# A nanobody against a polysaccharide biosynthesis domain-containing protein

A loop tyrosine, with an aspartate as its neighbour, is the landmark of this site on a polysaccharide biosynthesis domain-containing protein from Opisthokonta. The site also takes in short strands and a helix bearing phenylalanines and an arginine. The binder is a 114-residue nanobody. All structures and binding outcomes here come from prediction, and none has been measured.

Target sequence: MDPKFLKLTKLDEKIYSTFRETFKELDIKLLKPDDLKSDEAKETWRPFCNQFEGLIEDFNYGTLLRLDCEKDYTEENTIFATRVQFFAVEIARNREGYNNTVFMSKSSKS

Starting binder: QVQLVESGGGLVQAEGSLRLSCLVSGDTFNEGALGWYRQAPGKQREFVARIVIDLFIKYADSVRGRFTISKDNSKKTLYLQMGSLQPEDTAVYYCRLLSRSTYWGQGTQVTVSS

Computed backbone of the complex, before any changes:
Amino acid sequence: MDPKFLKLTKLDEKIYSTFRETFKELDIKLLKPDDLKSDEAKETWRPFCNQFEGLIEDFNYGTLLRLDCEKDYTEENTIFATRVQFFAVEIARNREGYNNTVFMSKSSKS
Amino acid sequence: QVQLVESGGGLVQAEGSLRLSCLVSGDTFNEGALGWYRQAPGKQREFVARIVIDLFIKYADSVRGRFTISKDNSKKTLYLQMGSLQPEDTAVYYCRLLSRSTYWGQGTQVTVSS
Repeated sequence: MDPKFLKLTKLDEKIYSTFRETFKELDIKLLKPDDLKSDEAKETWRPFCNQFEGLIEDFNYGTLLRLDCEKDYTEENTIFATRVQFFAVEIARNREGYNNTVFMSKSSKS
Repeated sequence: QVQLVESGGGLVQAEGSLRLSCLVSGDTFNEGALGWYRQAPGKQREFVARIVIDLFIKYADSVRGRFTISKDNSKKTLYLQMGSLQPEDTAVYYCRLLSRSTYWGQGTQVTVSS
């Protein structure tokens, strides 16, 4: 399946539109830790994530987010993020064409 | 503390099937990348499959179509359903959790006889 059309949540459209309205120019191909963990970043991410409290399964859990979208899950290429941060970035990566390589590894032959 | 305990290995004839399980203790089951690796005698440990958030699944080319990775979040258990087994699949199979650190189980032996 083309990653552009893969649904990750029931709210993908709302998450993506709100994400790019809030983070218009964030480089999601290669994230820097400060994009998620600096005090300035947290002040923007907190109200963004709180919009989805009660709407996203496992809202209170964190998960690993890849820094470089062209690399796989390793200690060097991951950062711990909230579940909503994970979905926002990975939905955007799918829609903007940055996840073709990762998702193609699980697709059937077409 | 995080502990991973594999089970389900054994001796099976070629073309047979086995289901491996990995029970994960601790609070990190839902927060990490879970996977299976294997190591045959005299070889380096190699990637078999991994799963993140029930959605991001990857297989090694050598097992794609024959093995299926899955997990049961309520039981905090990772699975590997292995089908069409061949002698080349003989190895110790290790469960891995990548979280803030990498955690490994002690392994379970799978032996496929011709």

Numbering is sequential along each chain and follows no antibody scheme. At the start, binder residues A33, R50, V52, F56 and L98 surround that tyrosine, target Y73, while binder R50 and K58 form salt bridges with target D72. CDR1 lies against target Y61, G62 and F80, CDR2 covers target F86 and F87 on the helix, and CDR3 meets target L64, T74, E75 and F80. Each mutant is compared with the parent sequence, meaning the best design up to that point.

## 1. L98F

The binder receives L98F in CDR3, and the predicted outcome for binding is an improvement. Like the leucine, the phenylalanine rests against target L64, Y73, T74 and E75, so the larger ring probably fills the same space more fully. Elsewhere, binder G32 gains a backbone hydrogen bond to target T63, while binder T102 loses its backbone bond to target E75. Binder N30 and A33 also leave target Y61 and Y73, respectively. L98F is carried forward.

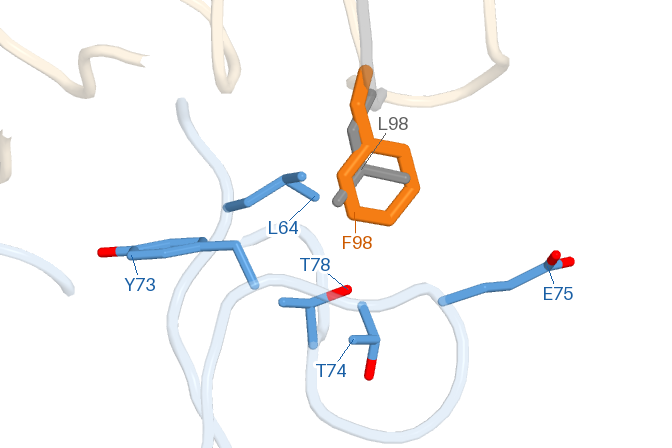
L98F, with the old side chain in gray, the new one in orange, and target L64, Y73, T74, E75 and T78 in blue. Dashes in these pictures mark polar contacts in a single prediction; some don't hold up in repeat predictions, and the text doesn't count them.

## 2. I53M

Set against the parent sequence, I53M is predicted to be better. This CDR2 position keeps its partners, target T63, R83, F86 and F87, and binder D27 gains contact with target Y61. Methionine is longer than isoleucine and unbranched, which may let it settle more closely against the helix's aromatic rings. I53M joins L98F in the parent sequence.

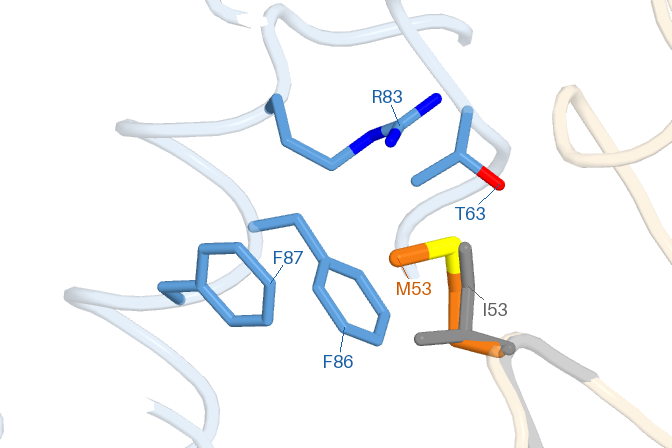
I53M with target T63, R83, F86 and F87.

## 3. R100K

R100K is expected to leave complex formation about the same. At this CDR3 position, lysine lies against target F80 just as arginine does. Both offer a long, flexible chain with a positive tip, a reasonable partner for an aromatic ring. The parent sequence keeps R100.

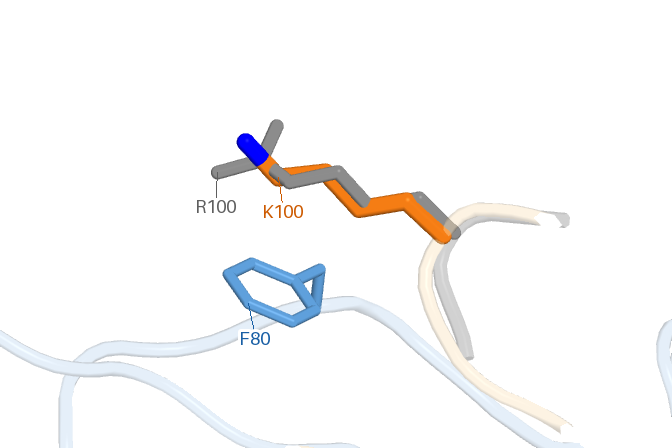
R100K beside target F80.

## 4. S99D

The S99D mutant is modelled as binding more weakly than the parent sequence. The CDR3 serine only grazes target L64 and F80, and the aspartate grazes L64 alone. Binder D27 loses target Y61, and binder G32 loses its backbone bond to target T63. A carboxylate may be costly so near hydrophobic side chains, though such light contacts leave the cause uncertain. S99 stays.

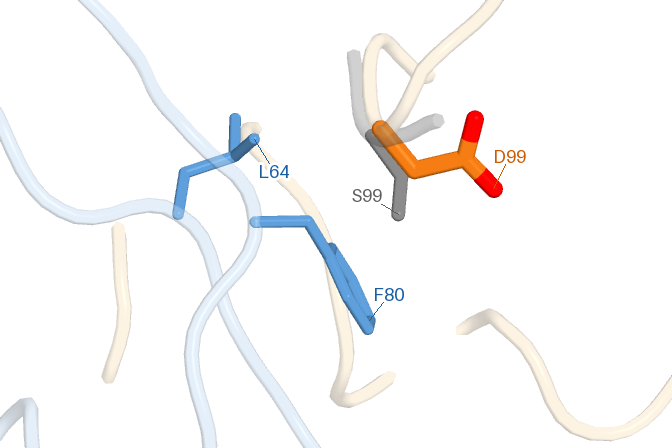
S99D with target L64 and F80.

## 5. R100Y

With the parent sequence as the baseline, R100Y sharply lowers predicted affinity. The tyrosine still meets target F80, but CDR1 loosens: binder D27 leaves target Y61, and binder E31 and G32 lose their hydrogen bonds to target G62 and T63. Since lysine is tolerated here, the position seems to need flexibility or positive charge as well as contact with F80. The substitution is dropped.

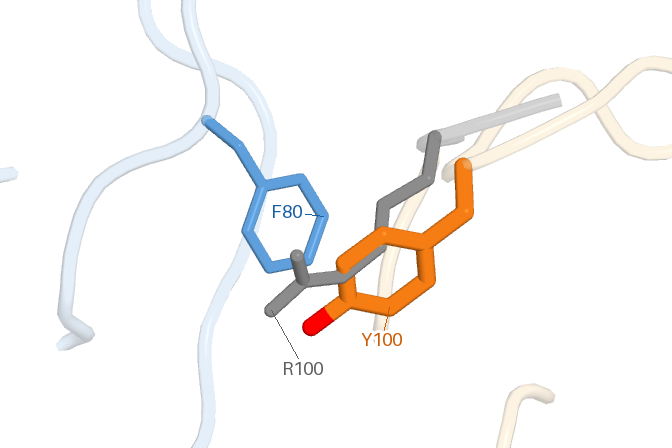
R100Y beside target F80.

## 6. R50T

R50T is introduced in CDR2, and the computed result is a large decline in binding. The arginine forms a salt bridge with target D72, whereas the short, neutral threonine makes no lasting contact with the target. The binder shifts, and its E31 comes away from target G62. The salt bridge probably helps to set the orientation of the whole nanobody. R50 is retained.

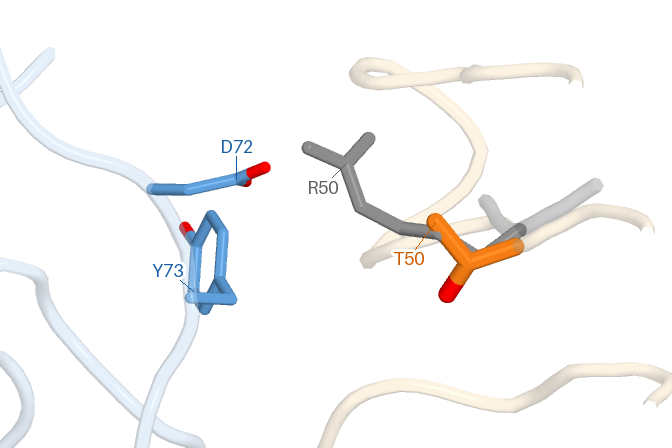
R50T with target D72 and Y73.

## 7. F56L

Compared with the parent sequence, F56L comes out far worse in the prediction. The CDR2 phenylalanine spans target Y73, F86, E90, V102 and F103, while leucine no longer reaches V102 or F103. Binder V52 gains target F86 and the backbone of binder E31 bonds to that of target L64, but CDR1 loses contacts with target Y61, G62 and R83. The full ring appears necessary to link the helix with the loops around it. F56 stays.

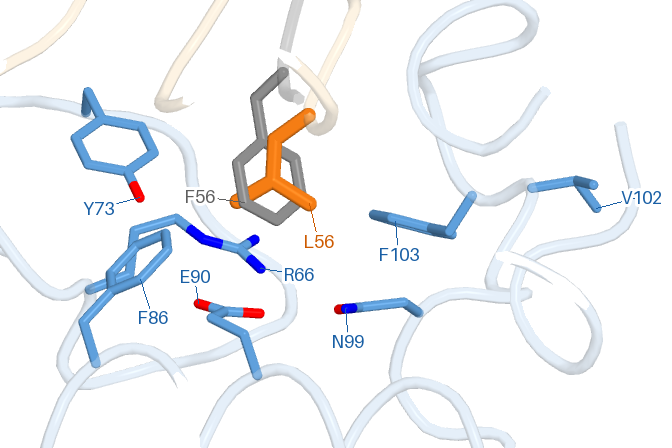
F56L with target R66, Y73, F86, E90, N99, V102 and F103.

## 8. G32Y

G32Y is predicted to strongly disfavor complex formation. In the parent sequence, this CDR1 glycine hydrogen-bonds through its backbone to target T63. With tyrosine, the binder cannot be placed reliably, so there are no new contacts to interpret. A backbone this close to the target plausibly leaves no room for a large ring. G32 is kept.

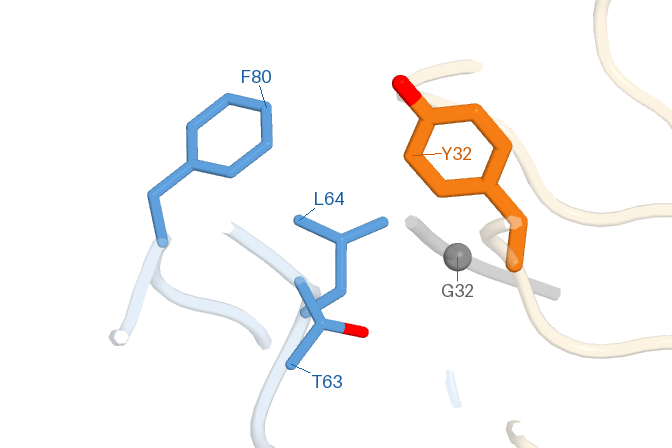
G32Y with target T63, L64 and F80.

## 9. F98E

The F98E mutant is expected to bind more weakly than the parent sequence. The parent's CDR3 ring sits against target L64, T74 and E75, whereas the glutamate meets target F80 in a different binding arrangement. Leucine and phenylalanine are both nonpolar, and a negative charge probably suits neither hydrophobic L64 nor acidic E75. F98 remains.

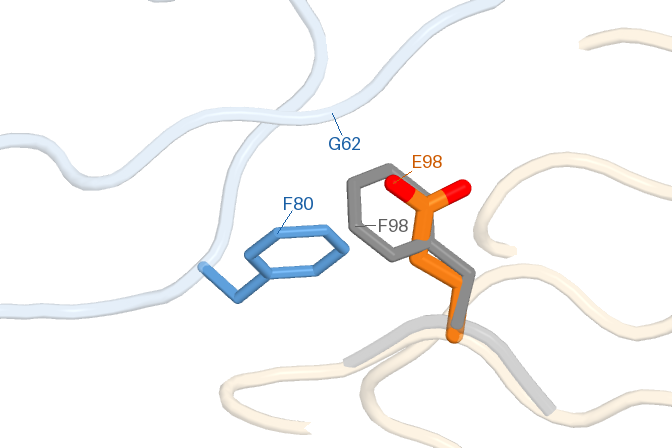
F98E with target G62 and F80, the old binder laid onto the new pose.

## 10. Y59R

Relative to the parent sequence, Y59R holds predicted affinity near baseline. The CDR2 tyrosine has no consistent partner on the target, and the arginine only brushes target K109, which suggests a peripheral position. Binder E31 loses its packing and hydrogen bond with target G62 at no evident cost. The parent sequence is unchanged.

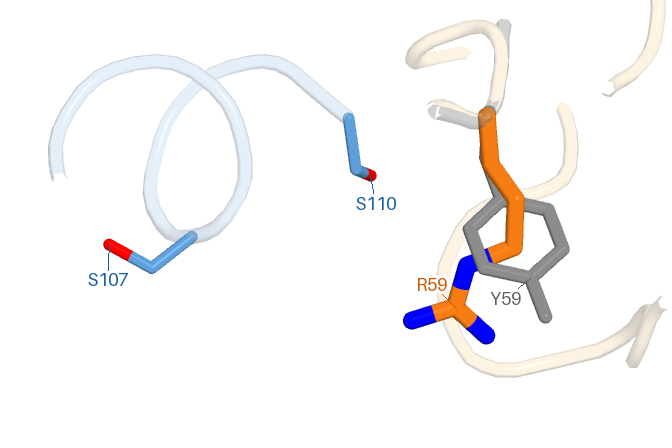
Y59R with target S107 and S110.

## 11. M53D

The binder takes M53D in CDR2, and the modelled outcome is a steep decline in binding. Aspartate forms a salt bridge with target R83 and still touches target F86, but gives up the methionine's contacts with target T63 and F87. CDR1 also loses contacts, including the backbone bond from binder N30 to target R83. The new ion pair apparently cannot repay the cost of putting a charge where isoleucine and methionine cover aromatic rings. M53 stays.

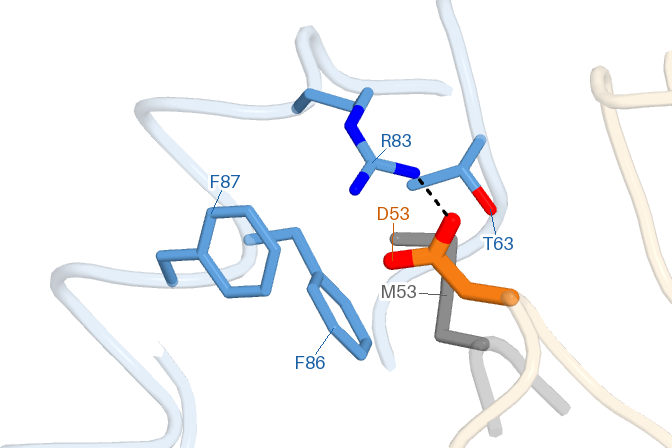
M53D with target T63, R83, F86 and F87.

## 12. E31Q

Against the parent sequence, E31Q is computed to be roughly equivalent. The CDR1 glutamine still lies on target G62 and F80, though it lacks the glutamate's contact with target Y61 and its hydrogen bond to the G62 backbone. Binder L55 picks up target L6. Neither the charge nor that hydrogen bond seems essential when the side chain keeps its shape and polarity. The parent sequence keeps E31.

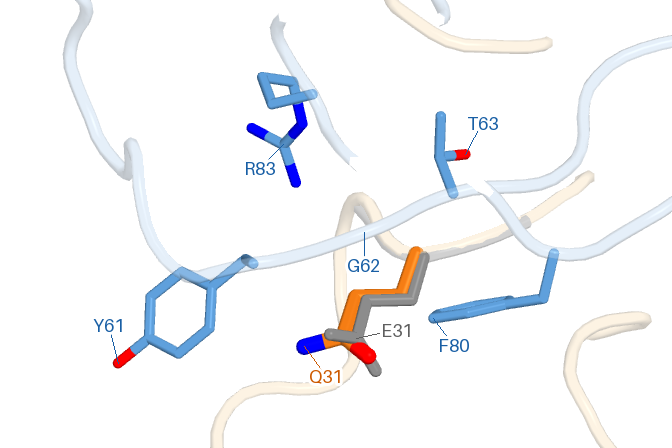
E31Q with target Y61, G62, T63, F80 and R83.

## 13. R100G

R100G is expected to weigh heavily against complex formation. Where arginine leans on target F80, glycine only skims target E75 and F80. The binder shifts, with its D27 losing target Y61 and its E31 losing target F80 and the bond to target G62. Taken with the lysine and tyrosine mutants, this points to a preference for a long, flexible, positive side chain at this CDR3 position. R100 is retained.

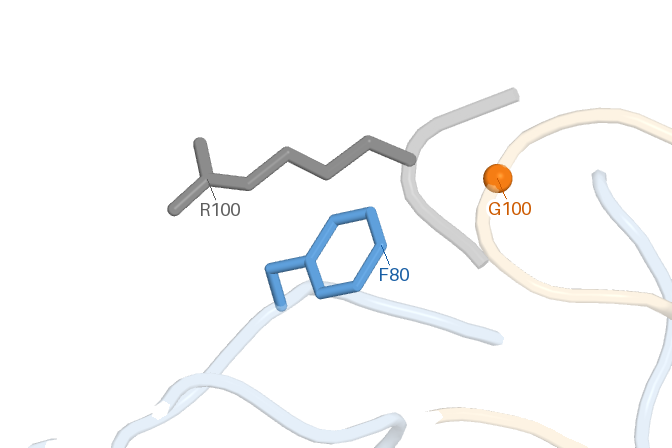
R100G beside target F80.

## 14. V52G

The V52G mutant is predicted to bind far more weakly than the parent sequence. The CDR2 valine presses against target Y73, and without it no dependable binding geometry emerges. Glycine removes that nonpolar contact and may also slacken the loop carrying binder M53 and F56, but these explanations cannot be separated. V52 stays.

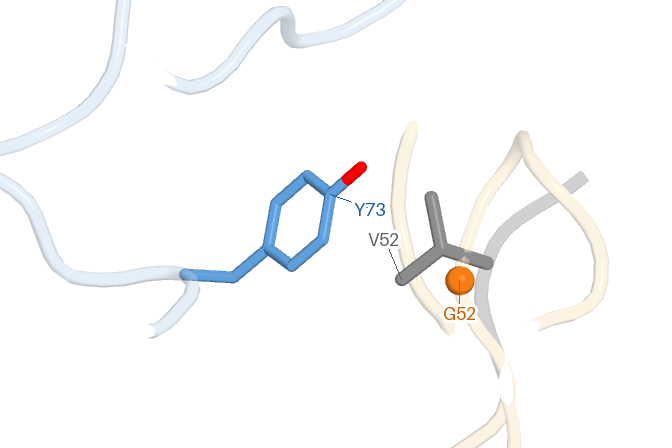
V52G with target Y73, the mutant laid onto the earlier design's pose.

## 15. E31I

Taking the parent sequence as the baseline, E31I greatly lowers computed affinity. The CDR1 glutamate contacts target Y61, G62 and F80, while the isoleucine mutant has no trustworthy placement on the target. Because glutamine is tolerated, loss of charge alone is an unlikely cause. Branching next to the backbone, or the missing polar tip, is more plausible. The substitution is set aside.

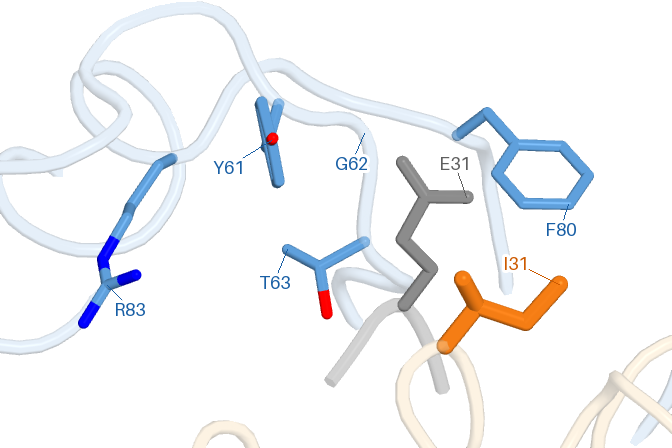
E31I with target Y61, G62, T63, F80 and R83.

## 16. K58I

K58I is made in CDR2, and the predicted outcome for binding is a decline. The lysine's salt bridge with target D72 gives way to packing against target D72, Y73 and T74, and the binder shifts. Binder T28, E31 and A33 gain contacts with target Y61, R83 and L64, respectively, but binder N30 loses its bond to target R83 and binder E31 leaves target G62. The new contacts seem not to make up for the lost charge pairing. K58 remains.

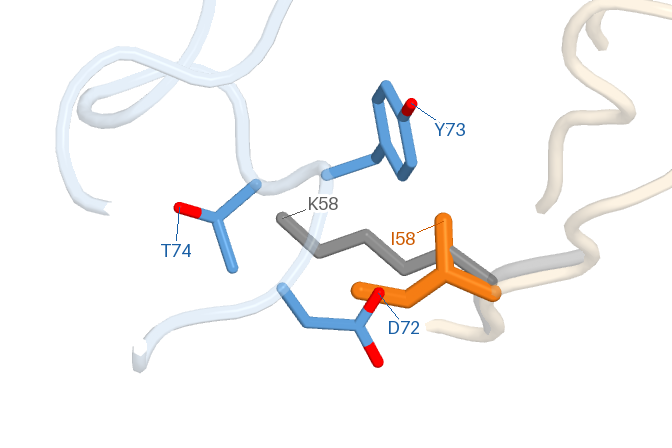
K58I with target D72, Y73 and T74, the old binder laid onto the new pose.

## 17. N30L

Set beside the parent sequence, N30L is modelled as better. This CDR1 position bonds to target R83 through its backbone, so leucine can keep that bond while adding side-chain contact with target Y61. Binder D27 also gains a hydrogen bond to Y61, although binder G32 loses its bond to target T63. Fuller engagement of the Y61 side chain is the likely benefit. N30L is carried forward.

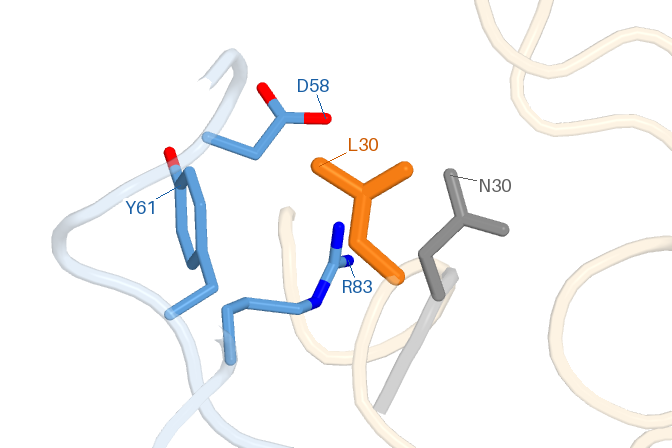
N30L with target D58, Y61 and R83.

## The final design and what the target wants

The best design is N30L+I53M+L98F. It is predicted to bind far better than the starting nanobody, and its interface is modelled with confidence.

Final binder: QVQLVESGGGLVQAEGSLRLSCLVSGDTFLEGALGWYRQAPGKQREFVARIVMDLFIKYADSVRGRFTISKDNSKKTLYLQMGSLQPEDTAVYYCRLFSRSTYWGQGTQVTVSS

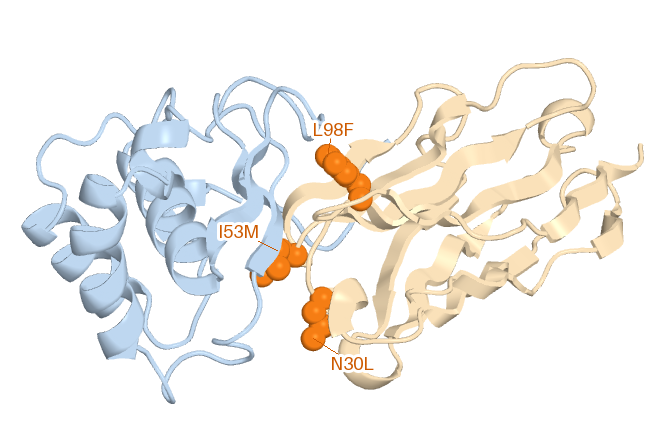
The whole final complex, with the target in pale blue, the binder in pale orange, and the side chains that differ from the start as orange spheres.

The predictions favor generous nonpolar side chains in all three binder loops: leucine at 30 against target Y61, methionine at 53 against target F86 and F87, and phenylalanine at 98 against target L64, T74 and E75. They also favor keeping binder V52 on target Y73, and the full ring of binder F56 between target Y73, the helix and the loop holding target V102.

Around this core, the models prefer positive charge at binder 50 and 58, paired with target D72, and arginine or lysine at binder 100 over target F80. In CDR1, they accept glutamate or glutamine at 31 and favor glycine at 32, where only tyrosine has been tried in its place. Binder 59 tolerates arginine without benefit.

The predictions argue against acidic residues at binder 53, 98 and 99, smaller side chains at 52 and 56, isoleucine at 31, a bulky ring at 32, tyrosine or glycine at 100, and giving up either salt bridge to target D72.